The target is an archaeal aminoacyl-tRNA synthetase class II (D/K/N) domain-containing protein.

Target sequence: MLKRDTKKLEPTLKKKLPRITYDKALKLLKEKRMQVKWGKDLRTIEEDKLMESFDTPIFVTHYPKEAMAFYKPKSKKNPKVAECFDCLLPEGNGELIGGSERETNVEEIKKSLKFWKEKIEDYNFYMELLKYGAIPHAGFGLGIERFVKWICGLDNIKDAIGFPRTMTRYLP

Starting minibinder sequence: ARRLRYRTKNGATINAIVRLGRDERGRRAVVAEFPPTPEISDDDDVDDAAYVFREMILDPGLRLLHN

Folding the sequences together gives this model.
Amino acid sequence: MLKRDTKKLEPTLKKKLPRITYDKALKLLKEKRMQVKWGKDLRTIEEDKLMESFDTPIFVTHYPKEAMAFYKPKSKKNPKVAECFDCLLPEGNGELIGGSERETNVEEIKKSLKFWKEKIEDYNFYMELLKYGAIPHAGFGLGIERFVKWICGLDNIKDAIGFPRTMTRYLP
Amino acid sequence: ARRLRYRTKNGATINAIVRLGRDERGRRAVVAEFPPTPEISDDDDVDDAAYVFREMILDPGLRLLHN
């Protein structure tokens, strides 16, 4: 039987989850004496430091475009950032969700692939999906083991390996 | 895979395809993909993720732990 202090989960059940930008996250990290050069992704140590101030998961949005995968579109409001987000967990549990809109403009994808020094020929299948309108508008992934680790208060993510099968039968 | 329908805060109906899969780091994940819609919902991606997380994963998962 798991022994989990469910009071630490109550704020998540009662509150709307905060949403901050990458820029705000950097400001909060600087106040905690952890300076991150703008343009860099957040490392696990920076994410954990940021989350010391939160008792719920939070969404961090609009990471730098140059730190993001080729298919994450730049924002119209600020082309230096991408239309993307991460959901970060408190209690040192890391990133739960990563998501973004998906770029549909072929020339923007080619620019991003060139920036990452990728061979465009390796992406022919992706380009065919674009031509036929098969690329989704947006998407995200939610880490099952990370979720179980957080909900159950586990010290080691390996202790969560069996729970994803149980969650699958329960989830829709 | 399952197909889900829900309304955005803008009133549009969005279909989602939800499945078990792997994230970009290769870890097991619930993956949600949203087909193109006729309406633009620039703010809805985070709201959509929050909805799926809370209603379909968090709440059912907590009930599993209490049983």
């Amino acid at each position: 039987m798991l022994k989990r202090d469910t009071k630490k989960l109550e704020p998540t059940l009662k509150k709307k989850l905060p949403r901050i930008t990458y820029d705000k996250a950097l400001k909060l990290l600087k106040e905690k004496r952890m300076q991150v050069k703008w343009g860099k992704d957040l490392r696990t140590i920076e994410e954990d430091k940021l989350m010391e101030s939160f008792d719920t998961p939070i969404f961090v949005t609009h990471y730098p475009k140059e730190a993001m995968a080729f298919y994450k579109p730049k924002s119209k409001k600020n082309p230096k950032v991408a239309e993307c987000f991460d959901c970060l967990l408190p209690e040192g549990n890391g990133e739960l969700i990563g998501g973004s809109e998906r770029e549909t403009n072929v020339e923007e994808i080619k620019k991003s692939l060139k920036f990452w020094k990728e061979k465009i020929e390796d992406y022919n299948f992706y380009m065919e999906l674009l031509k036929y309108g098969a690329i989704p508008h947006a998407g995200f992934g939610l880490g099952i083991e990370r979720f179980v680790k957080w909900i159950c208060g586990l010290d080691n993510i390996k202790d969560a390996i069996g729970f994803p099968r149980t969650m699958t039968r329960y989830l829709p | 895979a399952r197909r889900l329908r829900y309304r955005t805060k803008n009133g549009a109906t969005i279909n989602a395809i939800v499945r078990l899969g792997r994230d970009e780091r290769g870890r097991r994940a619930v993956v949600a993909e949203f087909p193109p819609t006729p309406e633009i919902s620039d703010d809805d991606d985070v709201d959509d993720a929050a909805y799926v997380f809370r209603e379909m994963i968090l709440d059912p998962g907590l009930r599993l732990l209490h049983n």

All structures and outcomes described here were predicted by computation, and none was measured in an experiment.

## Mutant 1: position 42

The first edit was D to H at position 42, in the binder's helix. The starting design, the initial incumbent, had no reliable placement on the target, so no contacts could be assigned to any of its residues. The mutant ranked about level with it and was set aside. H42 found no consistent partner on the target.

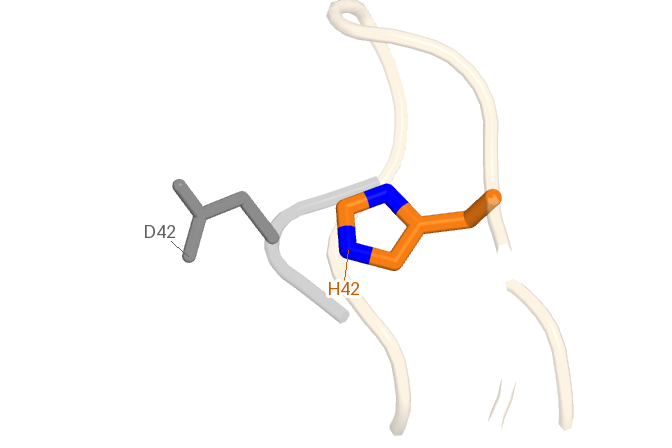
D to H at position 42, with the old side chain in gray and the new in orange; target residues, blue in close-ups, are here too distant to be drawn. Here and below, any dashes link polar atoms that lie close in one sampled model; a bond that most other predictions lack is treated as absent in the text.

## Mutant 2: positions 32 and 62

A to L at position 32, in the binder's third strand, was paired with L to F at position 62, in a loop. The ranking hardly moved, and neither edit was kept. L32 lay against target F140 and formed a backbone hydrogen bond with it, while F62 met target F147 and M167. These plausible contacts did not explain the lack of a gain.

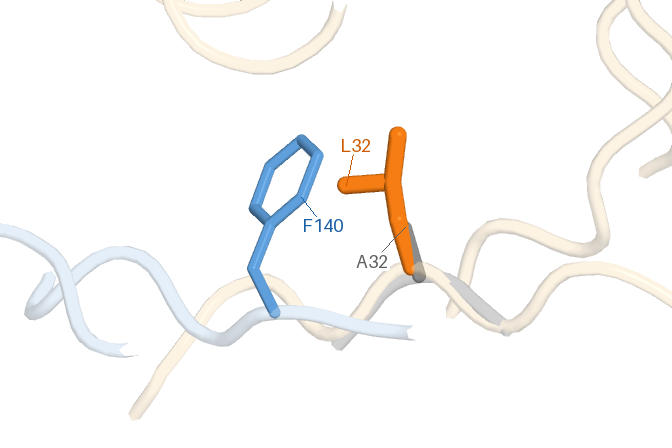
A to L at position 32, beside target F140.

## Mutant 3: position 34

F to G at position 34 removed an aromatic ring from the third strand. There was no appreciable predicted change, and the incumbent stayed. The binder's placement remained uncertain, so the ring may have had no stable interaction to lose.

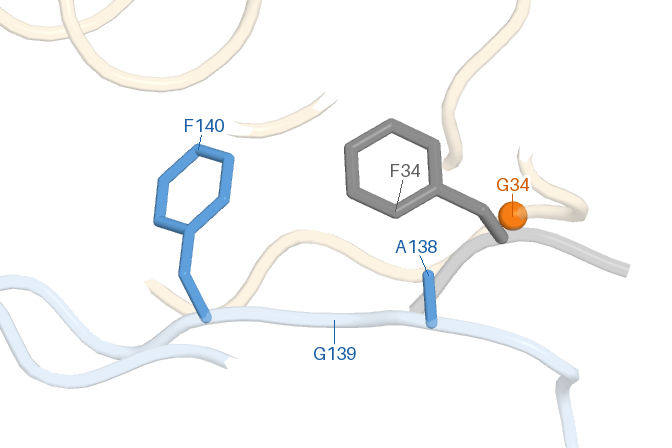
F to G at position 34, with target A138, G139 and F140.

## Mutant 4: position 57

In the helix, I to M at position 57 exchanged a branched hydrophobic side chain for a flexible one. This mutant scored alongside the incumbent and was not retained. It too lacked a dependable position on the target.

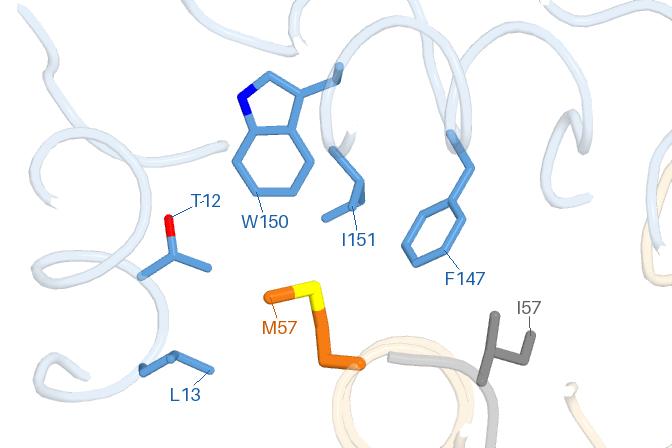
I to M at position 57, with target L13, F147 and W150.

## Mutant 5: position 57

The same helical site received another edit, I to P at position 57. The result was a predicted loss, and isoleucine stayed. No contacts could be trusted, but proline lacks the backbone amide hydrogen that a helix uses, and it may have disturbed the fold where methionine did not.

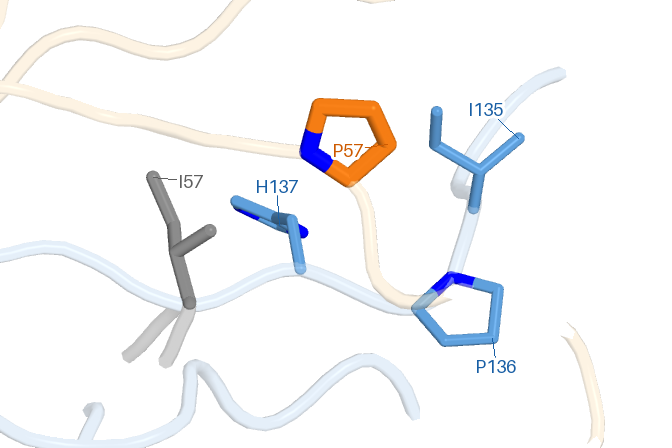
I to P at position 57, with target I135, P136 and H137.

## Mutant 6: position 34

F to I at position 34 replaced the ring with a branched side chain of the kind common in strands. The mutant ranked about the same as the incumbent, which stood. Like glycine before it, isoleucine left the binding geometry unresolved.

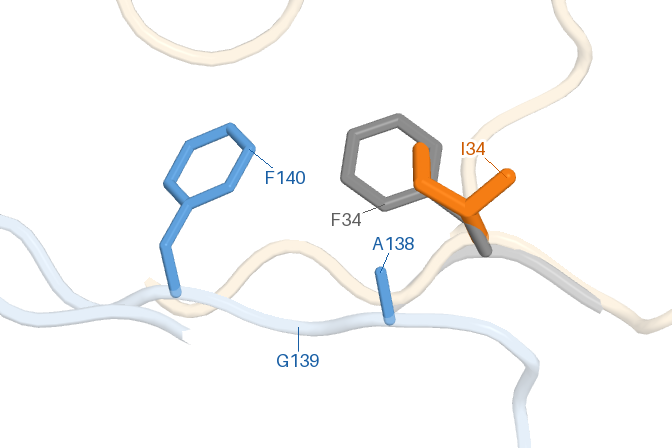
F to I at position 34, near target A138, G139 and F140.

## Mutant 7: positions 29 and 65

Two aromatic residues entered together: A to Y at position 29, in the third strand, and L to W at position 65, in a loop. Neither gain nor loss was predicted, and both were dropped. The added aromatic surface did not settle the binder on the target.

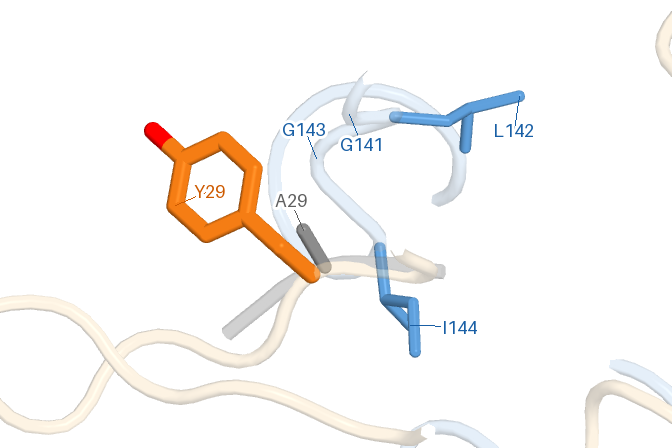
A to Y at position 29, with target G141 through I144.

## Mutant 8: position 32

A to Y at position 32 put a large ring in place of a methyl group on the third strand. The mutant scored below the incumbent and was discarded. Tyrosine may have been too bulky where leucine had been tolerated, though there was no reliable complex to support that reading.

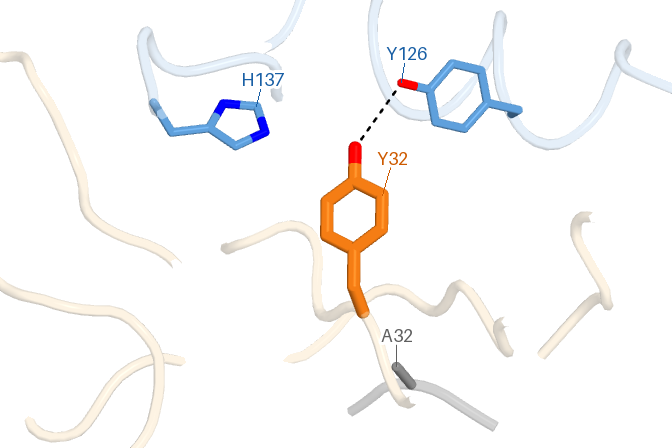
A to Y at position 32, with target Y126 and H137.

## Mutant 9: position 28

R to S at position 28 took a long, positively charged side chain off the third strand. The ranking was essentially unchanged, so arginine remained. Where the binder sat was still unclear.

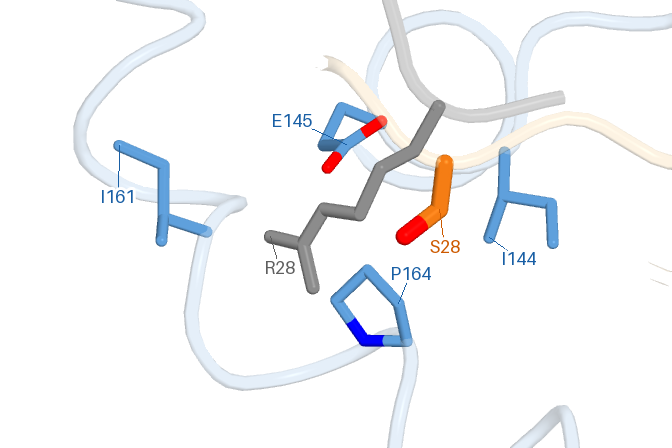
R to S at position 28, with target I144, E145, I161 and P164.

## Mutant 10: position 36

P to L at position 36 altered the loop after the third strand, where the proline had no assignable contacts. This mutant ranked higher and became the incumbent. L36 rested against target E101, P136, H137 and A138, and its backbone formed a hydrogen bond with that of P136. Leucine offers both an amide hydrogen and a freer backbone than proline, so it probably let the binder extend its pairing along the target's strand while adding side-chain packing.

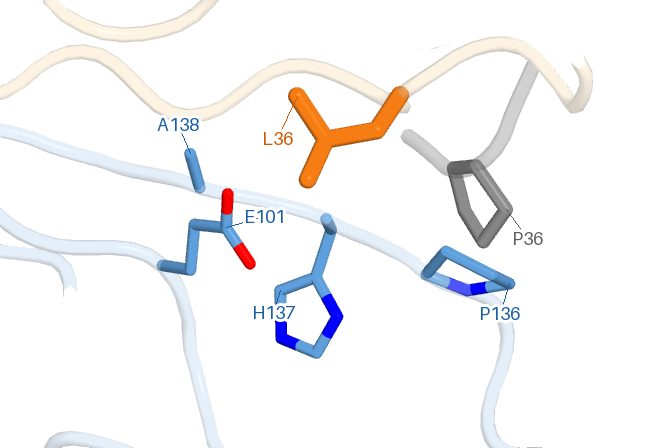
P to L at position 36, with target E101, P136, H137 and A138.

## Mutant 11: position 45

The next edit was D to I at position 45, in the helix. The aspartate had lain against target F85, close to the negative charge of target E101. A large predicted gain followed, and the edit was carried forward.

I45 touched target F85, E101 and A138, and the binder shifted. The backbone of binder D43 gained a hydrogen bond to target R19, and binder M56 reached target L142, while some contacts disappeared, including the salt bridge from binder R25 to target E95. The likely benefit was twofold: a repulsion between acids was removed, and an aromatic ring received a nonpolar neighbour.

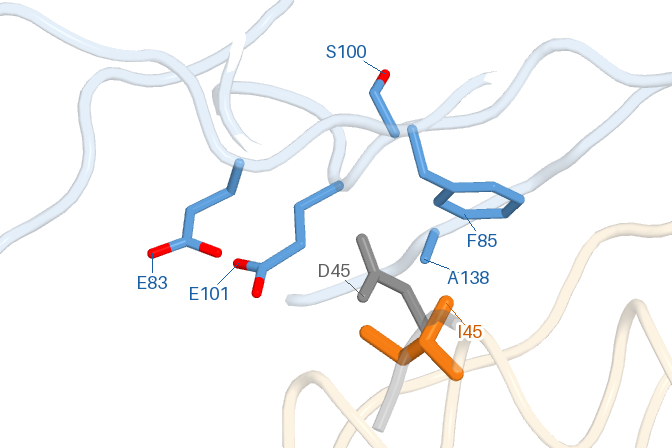
D to I at position 45, with target F85, E101 and A138 among its neighbours.

## Mutant 12: position 42

D to H at position 42 was now made in the new incumbent, where the aspartate sat near the target's acidic E83 and E101. The mutant scored about level and was not adopted. H42 contacted target T61, H62, E83 and F85 and hydrogen-bonded to the backbone of C84, while binder D47 gained a salt bridge to target K16. The contacts looked favorable and did not account for the flat result.

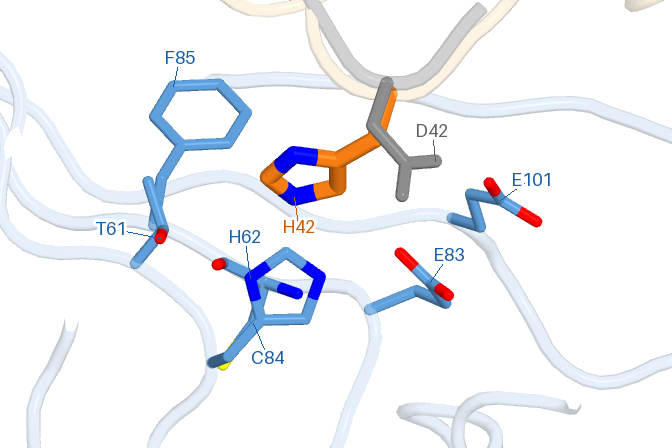
D to H at position 42, with target T61, H62, E83, C84, F85 and E101.

## Mutant 13: position 50

A to L at position 50 enlarged a helix residue that had rested on target F59. The modelled interface deteriorated sharply, and alanine was retained. L50 reached target L17 as well as F59, but binder A49 lost target F59 and binder F53 lost target L17. The larger side chain probably wedged the helix away from a surface that alanine let it approach closely.

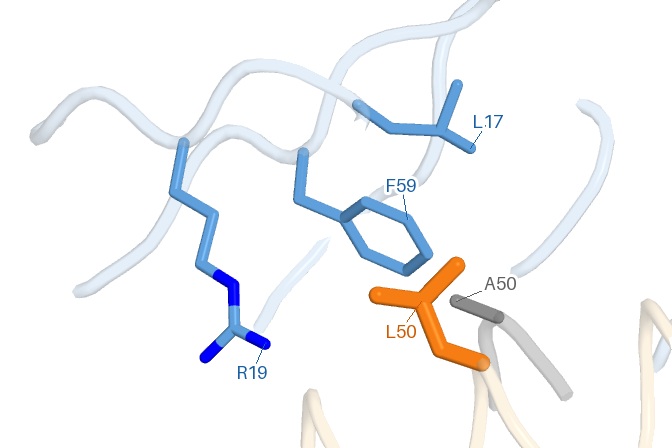
A to L at position 50, with target L17, R19 and F59.

## Mutant 14: positions 32 and 48

A to V at position 32, in the third strand, came with D to L at position 48, in the helix. A32 had packed against target F140 and paired with its backbone, whereas D48 had only grazed that residue. The modelled interface improved, and this mutant took over as incumbent.

V32 preserved the alanine's interactions, and L48 now packed against F140. Binder R25 regained its salt bridge to target E95 and binder A29 met target G141, although binder I45 drew away from target E101 and A138. A more hydrophobic enclosure of F140 was a plausible cause, but the credit could not be divided between the edits.

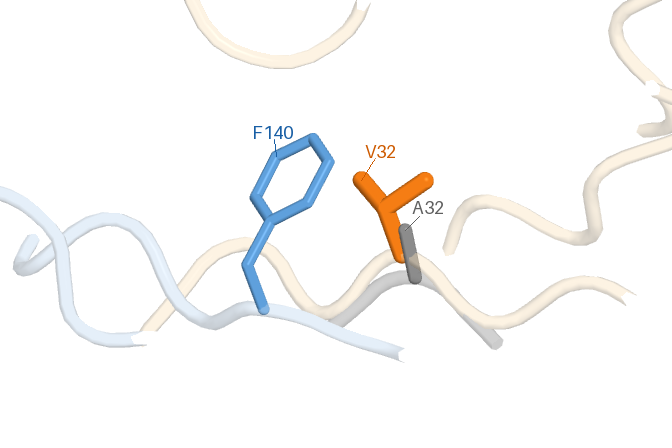
A to V at position 32, beside target F140.

## Mutant 15: positions 34 and 56

F to P at position 34 was combined with M to F at position 56. In the strand, F34 had covered target A138 and F140 and paired with the backbone of A138; in the helix, M56 had touched target L142 and F147. The pair ranked lower and was dropped.

P34 kept the contact and backbone bond with A138 but lost F140. F56 touched target P172 in place of the methionine's partners, and binder I57 lost target L13. Both edits gave up hydrophobic packing, so either could have been responsible.

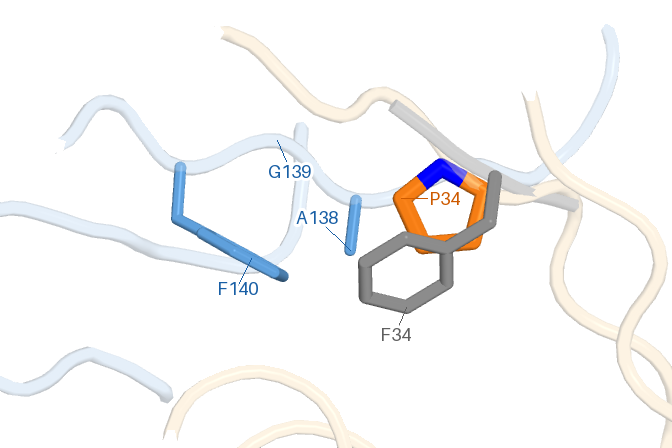
F to P at position 34, with target A138, G139 and F140.

## Mutant 16: position 48

L to W at position 48 enlarged a helix residue lying on target F140. The prediction showed little difference, and leucine stayed. W48 packed against the same ring, while binder D42 lost its hydrogen bond to target H62. The site apparently had room for tryptophan but offered it no further partner.

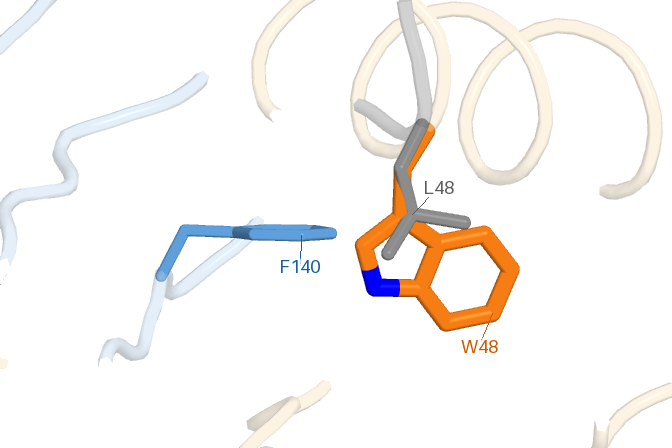
L to W at position 48, beside target F140.

## Mutant 17: position 49

A to L at position 49 changed a helix residue nestled among target F59, F85 and F140. The mutant scored below the incumbent and was not kept. L49 held on to F59 and F140 and traded F85 for target I97, but binder V32 and L48 both lost their packing on F140. As at position 50, added bulk seemed to displace neighbouring contacts.

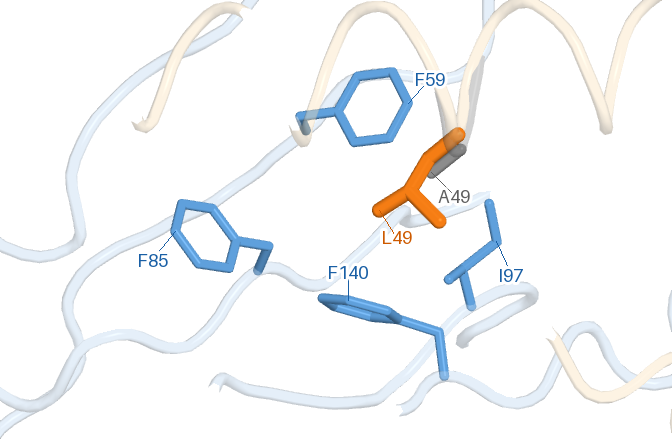
A to L at position 49, with target F59, F85, I97 and F140.

## Mutant 18: positions 34 and 46

F to T at position 34 accompanied V to F at position 46. The strand's F34 had contacted target A138 and F140, and the helix's V46 had contacted target R19, F59 and F85. Together the edits brought a predicted loss, leaving the incumbent in place.

T34 retained its interactions with A138 but did not reach F140. F46 added target T61 to the valine's partners, yet hydrogen bonds from binder D42 to target H62 and from the binder's D43 backbone to target R19 vanished. Lost cover on F140, crowding at position 46, or both may have been the cause.

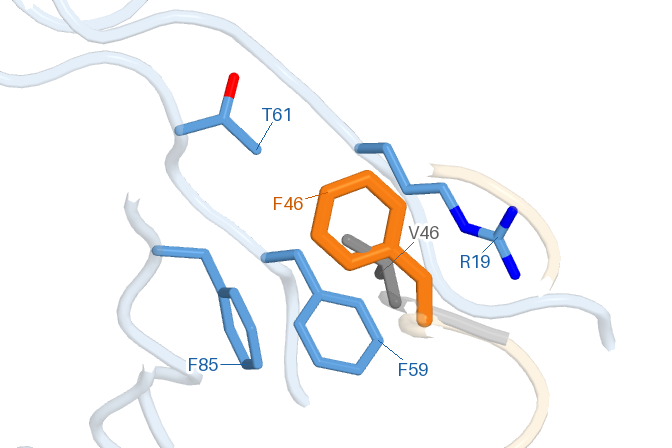
V to F at position 46, with target R19, F59, T61 and F85.

## Mutant 19: position 33

E to V at position 33 replaced a strand residue that had only brushed target A138 and G139. The mutant ranked on a par with the incumbent and was set aside. V33 made similarly faint contact with those residues and with target H137, suggesting that this side chain pointed largely away from the interface.

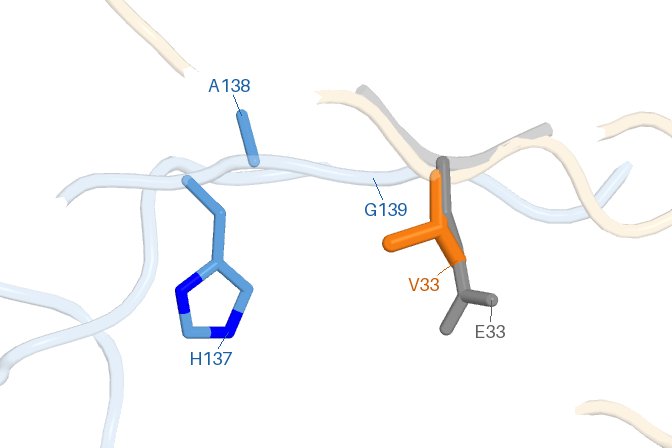
E to V at position 33, with target H137, A138 and G139.

## The resulting design

The best design overall was mutant 14, which ranked far higher than the start and had a confidently predicted interface. It carried A to V at position 32, P to L at position 36, D to I at position 45 and D to L at position 48.

Final sequence: ARRLRYRTKNGATINAIVRLGRDERGRRAVVVEFPLTPEISDDDIVDLAAYVFREMILDPGLRLLHN

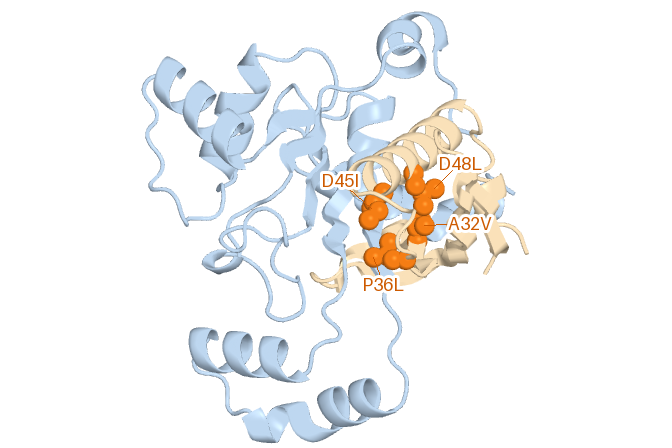
The whole final complex, with the target in pale blue, the binder in pale orange and the side chains that differ from the start as orange spheres.

The predictions favored a binder that paired a strand with the target's backbone and laid a helix over the adjoining hydrophobic surface. Binder R28, V30, V32, F34 and L36 formed backbone hydrogen bonds with target I144, L142, F140, A138 and P136, respectively, and leucine was preferred to proline at the end of that run. Nonpolar side chains at binder positions 32, 34, 48, 49 and 52 surrounded target F140, while binder I45 and V46 covered target F85. Farther along the helix, F53, M56 and I57 occupied the patch around target L142, F147 and W150. Salt bridges joined binder D43 and D47 to target R19, binder E24 to target K72 and binder R25 to target E95, though no edit tested them directly.

Size mattered alongside hydrophobicity. The predictions favored isoleucine over aspartate at position 45, but alanine over leucine at positions 49 and 50, where the helix passed close to target F59. They gave no reward for histidine at 42, valine at 33 or enlarging leucine to tryptophan at 48. The features they disfavored most clearly were a negative charge at 45 and bulk at 49 or 50. Less direct evidence, from paired edits or uncertain complexes, also argued against removing the ring at 34 from a settled interface, placing tyrosine at 32, or putting proline into the helix at 57.